# Side-chain swaps in a minibinder against a Veillonellaceae TIM barrel protein

The target is a xylose isomerase-like TIM barrel domain-containing protein from Veillonellaceae.

Target sequence: MNTIAISDLLFPAFEKYMLRALPETFGMEFFVEFGPVEYWRALLPQFNIQSRAISLHGPCVTVNLANPDDTQYLSRYEKDITFGKEINAHFIVVHTNEQWSGNKEDVQNLVIERLQELDKLAQKINGPRLAVENVGLLTNNLFNESEYLELFTKFPNIVSLIDVGHANVNQWNLPHVIQTLNEKIIAYHLHDNNGKKDQHQPIGTSSINWTELFKAINTYSPNATKVLEYANGTFKSMDELLQHLNAIESLMTKK

Starting binder sequence: MDLEEFVDKHVEILMKIVEKIKKEAKDDPKFVKALQDAGDRFKKSKTEEDFHILISLIEEHKKQ

Modelled complex:
Amino acid sequence: MNTIAISDLLFPAFEKYMLRALPETFGMEFFVEFGPVEYWRALLPQFNIQSRAISLHGPCVTVNLANPDDTQYLSRYEKDITFGKEINAHFIVVHTNEQWSGNKEDVQNLVIERLQELDKLAQKINGPRLAVENVGLLTNNLFNESEYLELFTKFPNIVSLIDVGHANVNQWNLPHVIQTLNEKIIAYHLHDNNGKKDQHQPIGTSSINWTELFKAINTYSPNATKVLEYANGTFKSMDELLQHLNAIESLMTKK
Amino acid sequence: MDLEEFVDKHVEILMKIVEKIKKEAKDDPKFVKALQDAGDRFKKSKTEEDFHILISLIEEHKKQ
Repeated sequence: MNTIAISDLLFPAFEKYMLRALPETFGMEFFVEFGPVEYWRALLPQFNIQSRAISLHGPCVTVNLANPDDTQYLSRYEKDITFGKEINAHFIVVHTNEQWSGNKEDVQNLVIERLQELDKLAQKINGPRLAVENVGLLTNNLFNESEYLELFTKFPNIVSLIDVGHANVNQWNLPHVIQTLNEKIIAYHLHDNNGKKDQHQPIGTSSINWTELFKAINTYSPNATKVLEYANGTFKSMDELLQHLNAIESLMTKK
Repeated sequence: MDLEEFVDKHVEILMKIVEKIKKEAKDDPKFVKALQDAGDRFKKSKTEEDFHILISLIEEHKKQ
């Protein structure tokens, strides 16, 4: 509840004005890849960011750790890590991959090597912790459930972010993942889908067993940030979002 | 702040960035003109389309 945050994905561009009315008890996550750092530095004071938990979503359009031809991943992340330190962001979301091809093990090893370099960079800057998200759907999933879990035995400073929508499409055993990673999970991306497509629908509207999921979250990672990552256009006003938050409150507190 | 004030704040922010970039890119008069034209268009229209066009030019400069 005091760990709930709203992704700015819900309110793109000028619709973001609605976030100015978000109560201080909620955090925010910003996709800073969409706009230069100077824009975000000038804009973010409008959202009372000093009074709330803030996270950043790392670059996922201009960076692909799984692409050997991506030679700019360090410099692009350095900008976000540096800005994250400046604003005291809680964590930065990192994708292991976008589209990938070739030998799976070779691509996994490339990503692991690049995560090591990013971890070193974040430590050198004394920036926010890197939160590695489970990404890639179906055949594009580079690290399956057990391989994703194993990543965190390799990186003592990197933490986990679990996207439950991705896990639902990939048929991961979410209670097992949550129990295994435990306090290593710093955050969740929460949204619903039909188990076939990554639809980014509101909690409670589709196929995820939210009662089972929140019982596991509240048992094993109660302090993790719960980031609502719903599709653009889900709410037409802050009042609609606040009504939704009230409606799901009892569900989110299940034990 | 309502939507109109928020959009006006965006105009203020981006035009300050435009002026800074125009000074940095003074040796590229074609880019300076394109940037100024995009800035003026956004300032007048205040549309999301013109905002994204201006942002794209600003980001293109930052790659340099």

All structures and effects on binding described here are computed, and none has been measured.

## Lysine 46 to isoleucine

The first mutant changes binder lysine 46 to isoleucine, at a loop position that only grazes target Phe14. It ranks worse than the starting design. The mutant cannot be placed reliably on the target, and the faint original contact does not explain the loss.

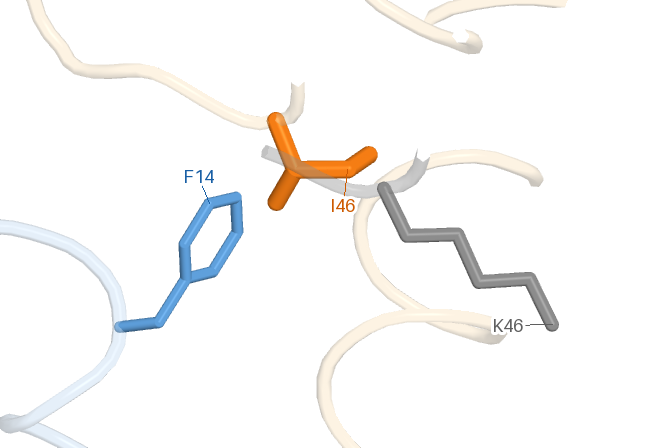
Lysine 46 to isoleucine, with the old side chain in gray, the new one in orange and target Phe14 in blue. Only one of the repeated predictions is pictured each time, with dashes for its possible hydrogen bonds; a bond that most other predictions lack is treated as absent in the text.

## Phenylalanine 6 to methionine

In the binder's first helix, Phe6 lies against target Phe14, Lys16, Tyr17, Arg20, Leu43 and Phe47. Swapping it for methionine gives a mutant that ranks worse than the start. Its binding mode is uncertain, but a flexible chain probably fills this largely hydrophobic site less well than a broad, rigid ring.

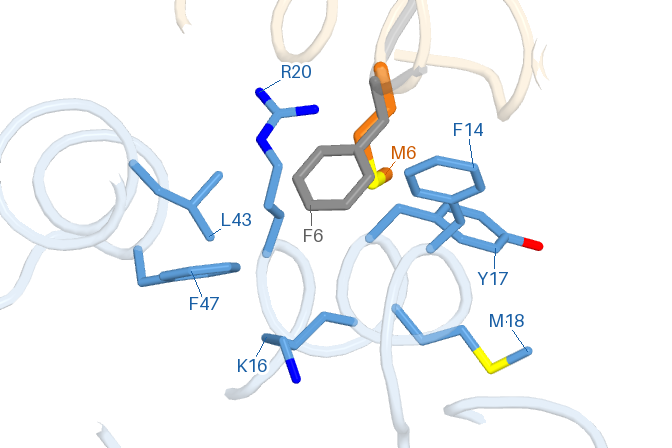
Phenylalanine 6 to methionine, overlaid on the earlier pose among target Phe14, Lys16, Tyr17, Arg20, Leu43 and Phe47.

## Isoleucine 13 to methionine

This swap puts methionine in place of binder Ile13, which contacts target Tyr39, Ala42 and Leu43 from the first helix. The result ranks worse, and no dependable complex emerges. Since both side chains are nonpolar, the compact, branched shape of isoleucine may be what matters.

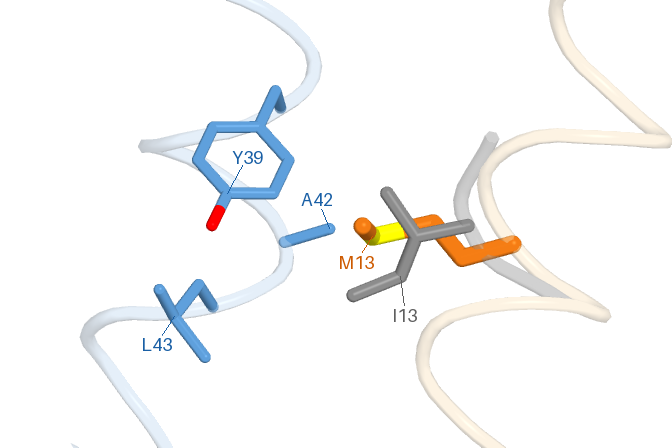
Isoleucine 13 to methionine, beside target Tyr39, Ala42 and Leu43.

## Leucine 3 to serine

Near the beginning of the first helix, binder Leu3 rests against target Phe14 and Tyr17. With serine here, the design ranks worse than the start. Its position on the target is unresolved, though a small polar residue would be expected to cover these aromatic rings poorly.

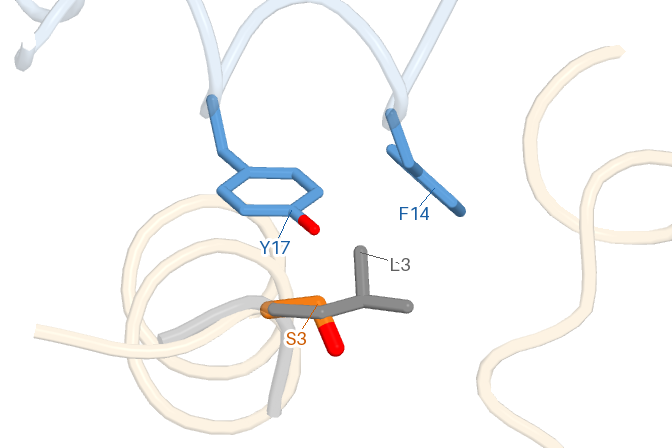
Leucine 3 to serine, with target Phe14 and Tyr17.

## Lysine 20 to arginine

Binder Lys20, farther along the first helix and just within reach of target Glu38, becomes arginine. The mutant ranks about the same as the starting design, so lysine stays. Arg20 forms a salt bridge with target Glu38, but an ion pair exposed to water may add little net benefit.

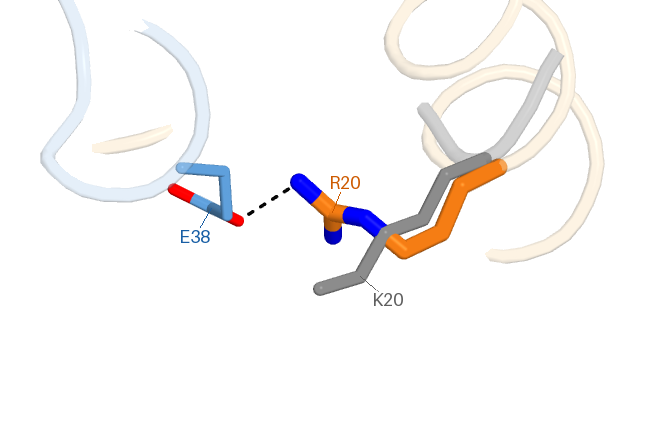
Lysine 20 to arginine, next to target Glu38.

## Histidine 10 to phenylalanine

From the middle of the first helix, binder His10 contacts target Phe14 and Tyr39 and hydrogen bonds to the tyrosine. The phenylalanine mutant ranks worse, with no trustworthy placement on the target. Phenylalanine supplies a ring but no polar side-chain atoms, so the missing hydrogen bond is a plausible cause.

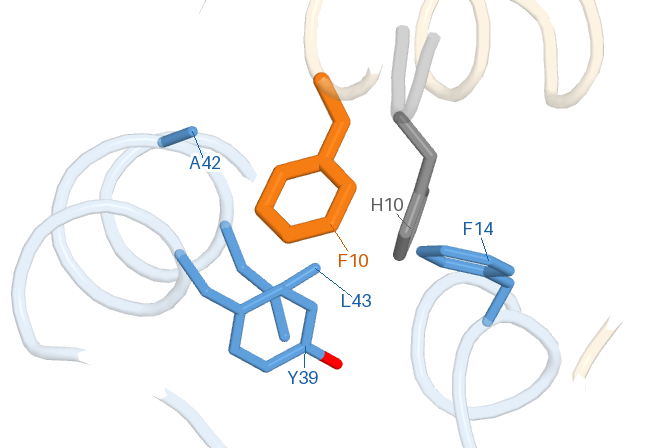
Histidine 10 to phenylalanine, among target Phe14, Tyr39, Ala42 and Leu43.

## Histidine 10 to leucine

The same binder histidine, with its contact to target Phe14 and hydrogen bond to target Tyr39, is next swapped for leucine. This mutant also ranks worse than the start, and its interface is again uncertain. Neither an aromatic nor an aliphatic substitute matches histidine, which suggests that the site prefers a ring able to hydrogen bond.

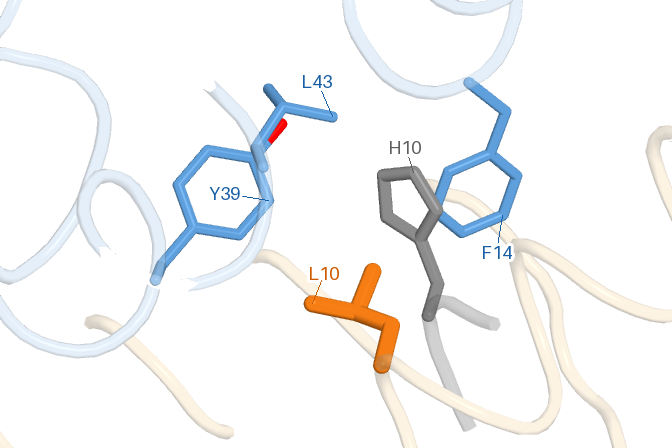
Histidine 10 to leucine, with target Phe14, Tyr39 and Leu43.

## Glutamate 59 to leucine

In the binder's third helix, Glu59 touches Gly35 in a target loop and hydrogen bonds to its backbone. Changed to leucine here, the design ranks far better and becomes the best design so far. Leu59 gives up the hydrogen bond and spreads across target Phe34, Gly35 and Pro36. This stretch offers a largely nonpolar surface, which leucine can probably cover without the cost of stripping water from a charged group.

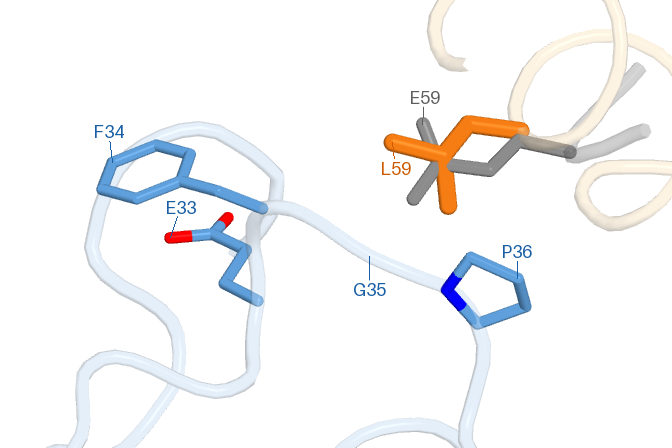
Glutamate 59 to leucine, against target Glu33, Phe34, Gly35 and Pro36.

## Lysine 62 to aspartate

With Leu59 carried forward, aspartate replaces binder Lys62, a third-helix residue that forms a salt bridge with target Glu38. The mutant ranks better and takes over as the best design so far. Asp62 makes a backbone hydrogen bond to target Lys79, while binder Lys20 now pairs with target Glu38. The gain may come from reaching a new part of the target while that glutamate still has a positive partner.

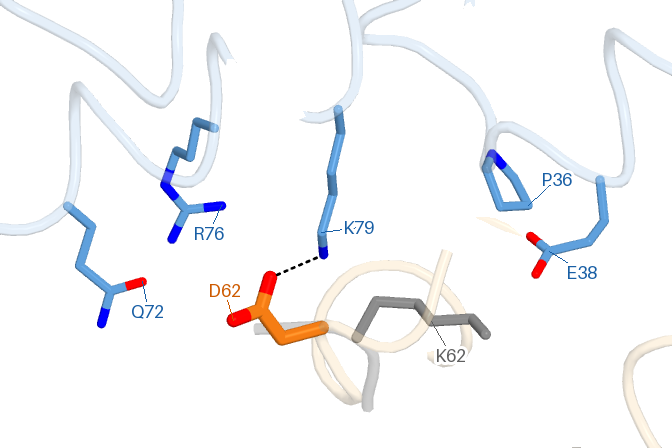
Lysine 62 to aspartate, with target Pro36, Glu38, Gln72, Arg76 and Lys79.

## Leucine 3 to tryptophan

In the design carrying Leu59 and Asp62, binder Leu3 leans on target Tyr17. A swap to tryptophan ranks far worse and leaves the bound arrangement in doubt. The indole ring may be too bulky here. Together with the serine mutant, this points to a preference for a medium-sized nonpolar side chain.

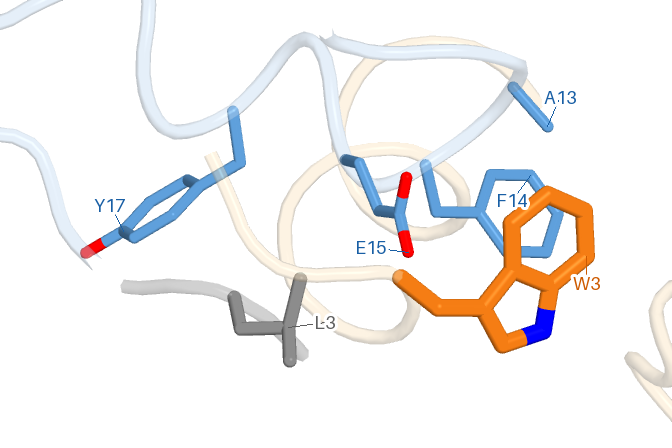
Leucine 3 to tryptophan, superimposed on the earlier pose near target Ala13, Phe14, Glu15 and Tyr17.

## Leucine 59 to glutamine

Glutamine takes the place of binder Leu59, which covers target Phe34, Gly35 and Pro36. Against the best design so far, this ranks far worse. Gln59 still meets target Gly35 and Pro36 and hydrogen bonds to the backbone of target Glu33, but loses target Phe34. Binder Lys63 also comes close to the like charge of target Arg76. Both glutamate and glutamine bond to this loop yet trail leucine, so nonpolar coverage appears to matter more.

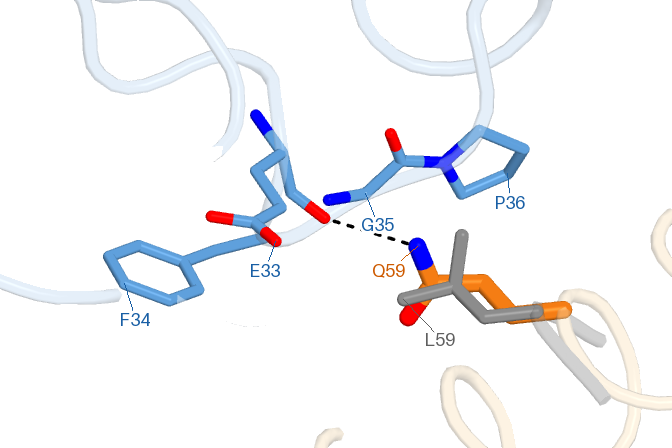
Leucine 59 to glutamine, alongside target Glu33, Phe34, Gly35 and Pro36.

## Threonine 47 to glutamate

Binder Thr47, a loop residue in marginal contact with target Phe14, is changed to glutamate. The mutant ranks far worse. Glu47 makes the same glancing contact, so the interface contacts offer no explanation for a drop this large.

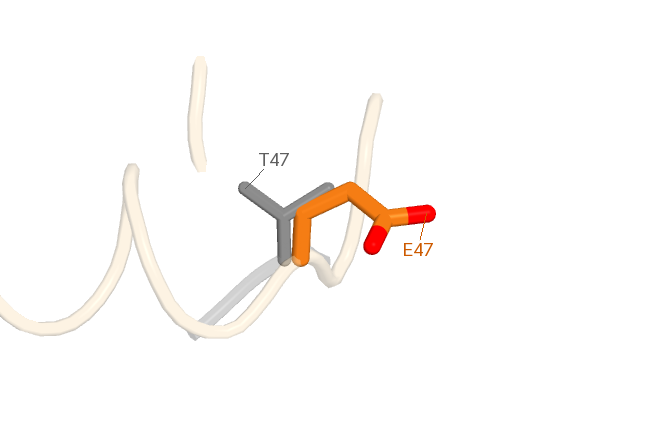
Threonine 47 to glutamate, with no target residue near enough to be drawn.

## Phenylalanine 6 to aspartate

This mutant puts aspartate at binder position 6, where phenylalanine still nestles among target Phe14, Lys16, Tyr17, Arg20, Leu43 and Phe47. It ranks far worse than the best design so far, and its docking is unreliable. Despite the nearby positive residues, a short charged side chain probably suits this hydrophobic site poorly. As with methionine, the aromatic ring seems hard to replace.

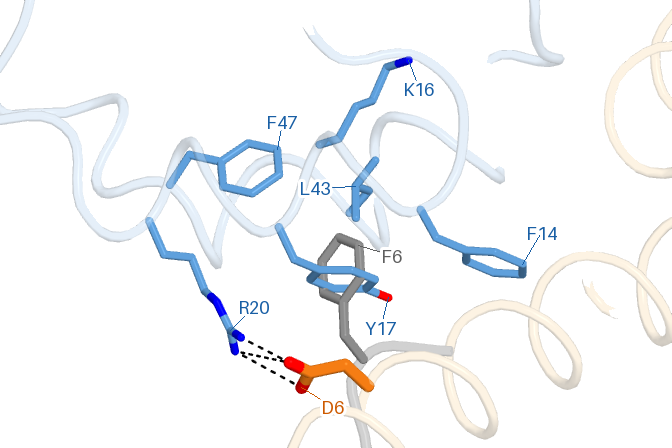
Phenylalanine 6 to aspartate, among target Phe14, Lys16, Tyr17, Arg20, Leu43 and Phe47.

## Isoleucine 13 to leucine

Binder Ile13, set against target Tyr39, Ala42 and Leu43, is exchanged for its isomer leucine. The design ranks far worse, with no well-defined binding mode. Size and hydrophobicity hardly change, but leucine, like methionine, lacks the branch next to the backbone. That branch may give isoleucine its fit against this target helix.

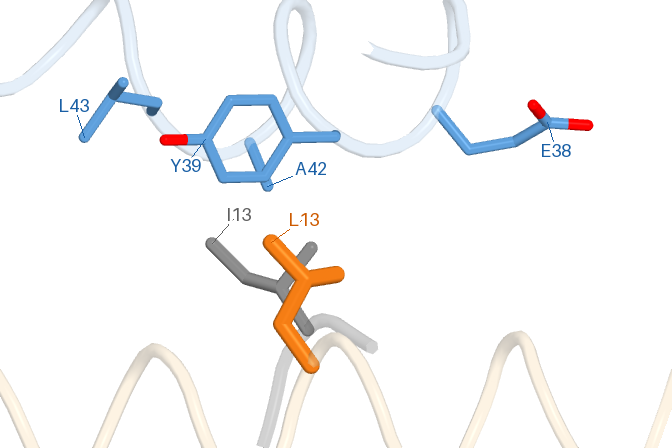
Isoleucine 13 to leucine, beside target Glu38, Tyr39, Ala42 and Leu43.

## Glutamine 64 to methionine

The binder's C-terminal residue, Gln64, has no persistent contact with the target. With methionine in its place, the mutant ranks worse than the best design so far. Met64 finds no lasting partner either, leaving the result unexplained by contacts.

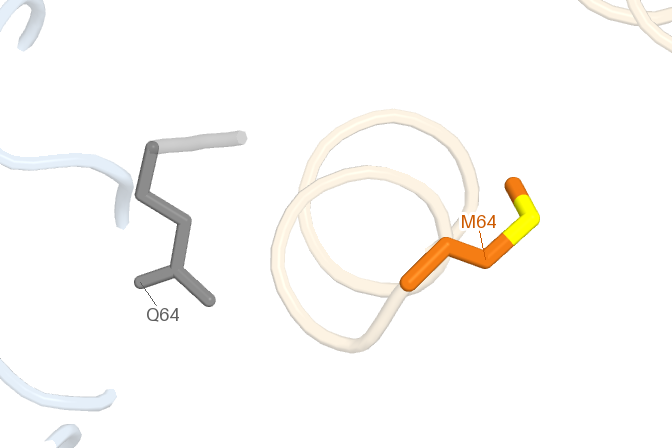
Glutamine 64 to methionine, with the earlier binder overlaid on the new pose and no target residue close enough to show.

## Isoleucine 55 to methionine

In the third helix, binder Ile55 sits against target Gly35. The methionine mutant ranks better, and the swap joins Leu59 and Asp62 in the best design so far. Met55 keeps the glycine contact and extends to target Pro36 and Tyr39, while binder His10 gains a contact with target Leu43. The longer, flexible side chain likely fills space between the target's loop and the adjoining helix.

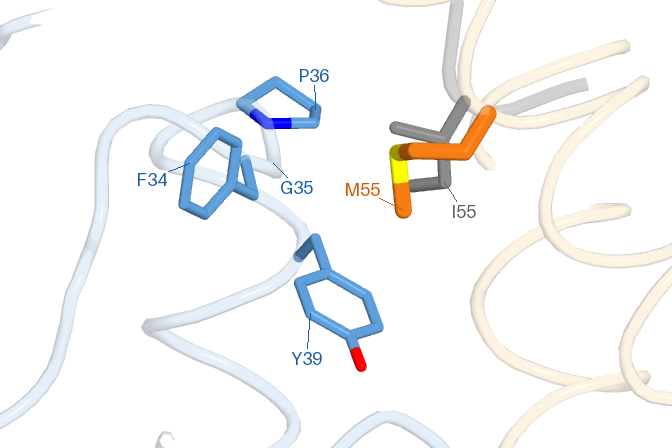
Isoleucine 55 to methionine, with target Phe34, Gly35, Pro36 and Tyr39.

## Methionine 1 to glutamate

At the binder's N-terminus, glutamate replaces Met1, which only brushes target Tyr17. The mutant ranks about level with the best design so far and is not kept. Glu1 has no consistent target partner. Elsewhere, binder Asp2 gains a contact with target Tyr17 and a backbone hydrogen bond to target Arg20, and binder Glu5 forms a salt bridge with that arginine. These additions may be too exposed to count for much.

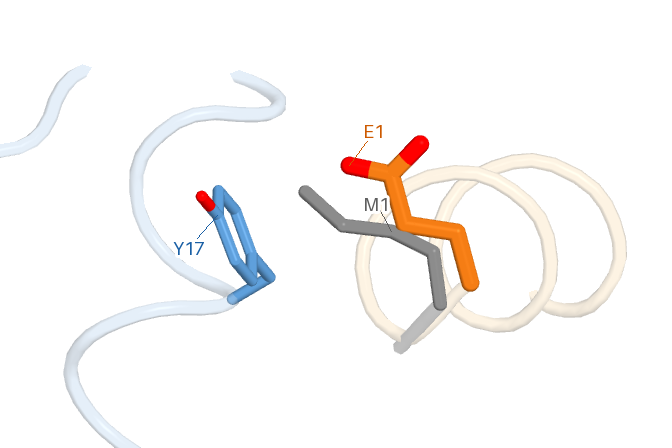
Methionine 1 to glutamate, near target Tyr17.

## Glutamate 59 to leucine, lysine 62 to aspartate and isoleucine 55 to methionine together

The best design overall carries these three swaps. It ranks far better than the start, and its interface is predicted with confidence.

Final binder sequence: MDLEEFVDKHVEILMKIVEKIKKEAKDDPKFVKALQDAGDRFKKSKTEEDFHILMSLILEHDKQ

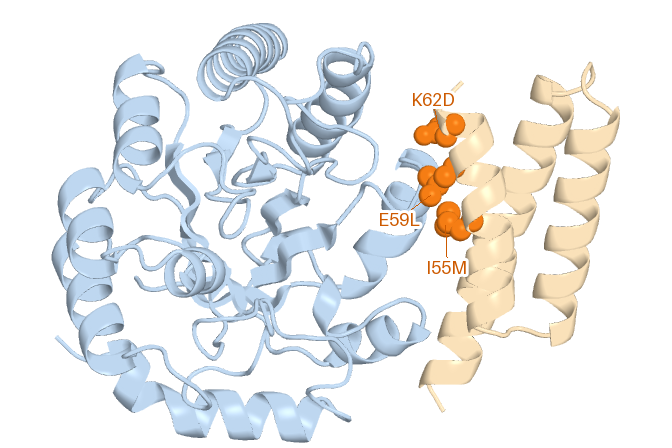
The whole final complex, with the target in pale blue, the binder in pale orange and the side chains that differ from the start as orange spheres.

The predictions favor a mostly nonpolar binder face fitted around target Phe14 and Tyr39. On the binder's first helix, this means a medium-sized hydrophobic residue at position 3, an aromatic ring at 6, a histidine at 10 that hydrogen bonds to target Tyr39, and isoleucine at 13. Binder Val7, Leu14, Ile17, Phe42, Glu48 and Phe51 also meet one or both of these target rings, but their preferences are untested.

On the binder's third helix, the predictions favor methionine at 55 and leucine at 59, which together cover the target loop from Phe34 to Pro36. Aspartate is preferred to lysine at binder position 62. In the final model it forms a salt bridge with target Lys79, although it lies near the like charge of target Glu38, which pairs with binder Lys20.

The models argue against glutamate or glutamine at binder position 59, against reshaping the side chains at 3, 6, 10 and 13, and against the swaps tried at 46, 47 and 64, even though those positions make little or no contact. An added salt bridge or hydrogen bond does not by itself ensure better predicted binding, and close nonpolar fit appears to count for more on this target.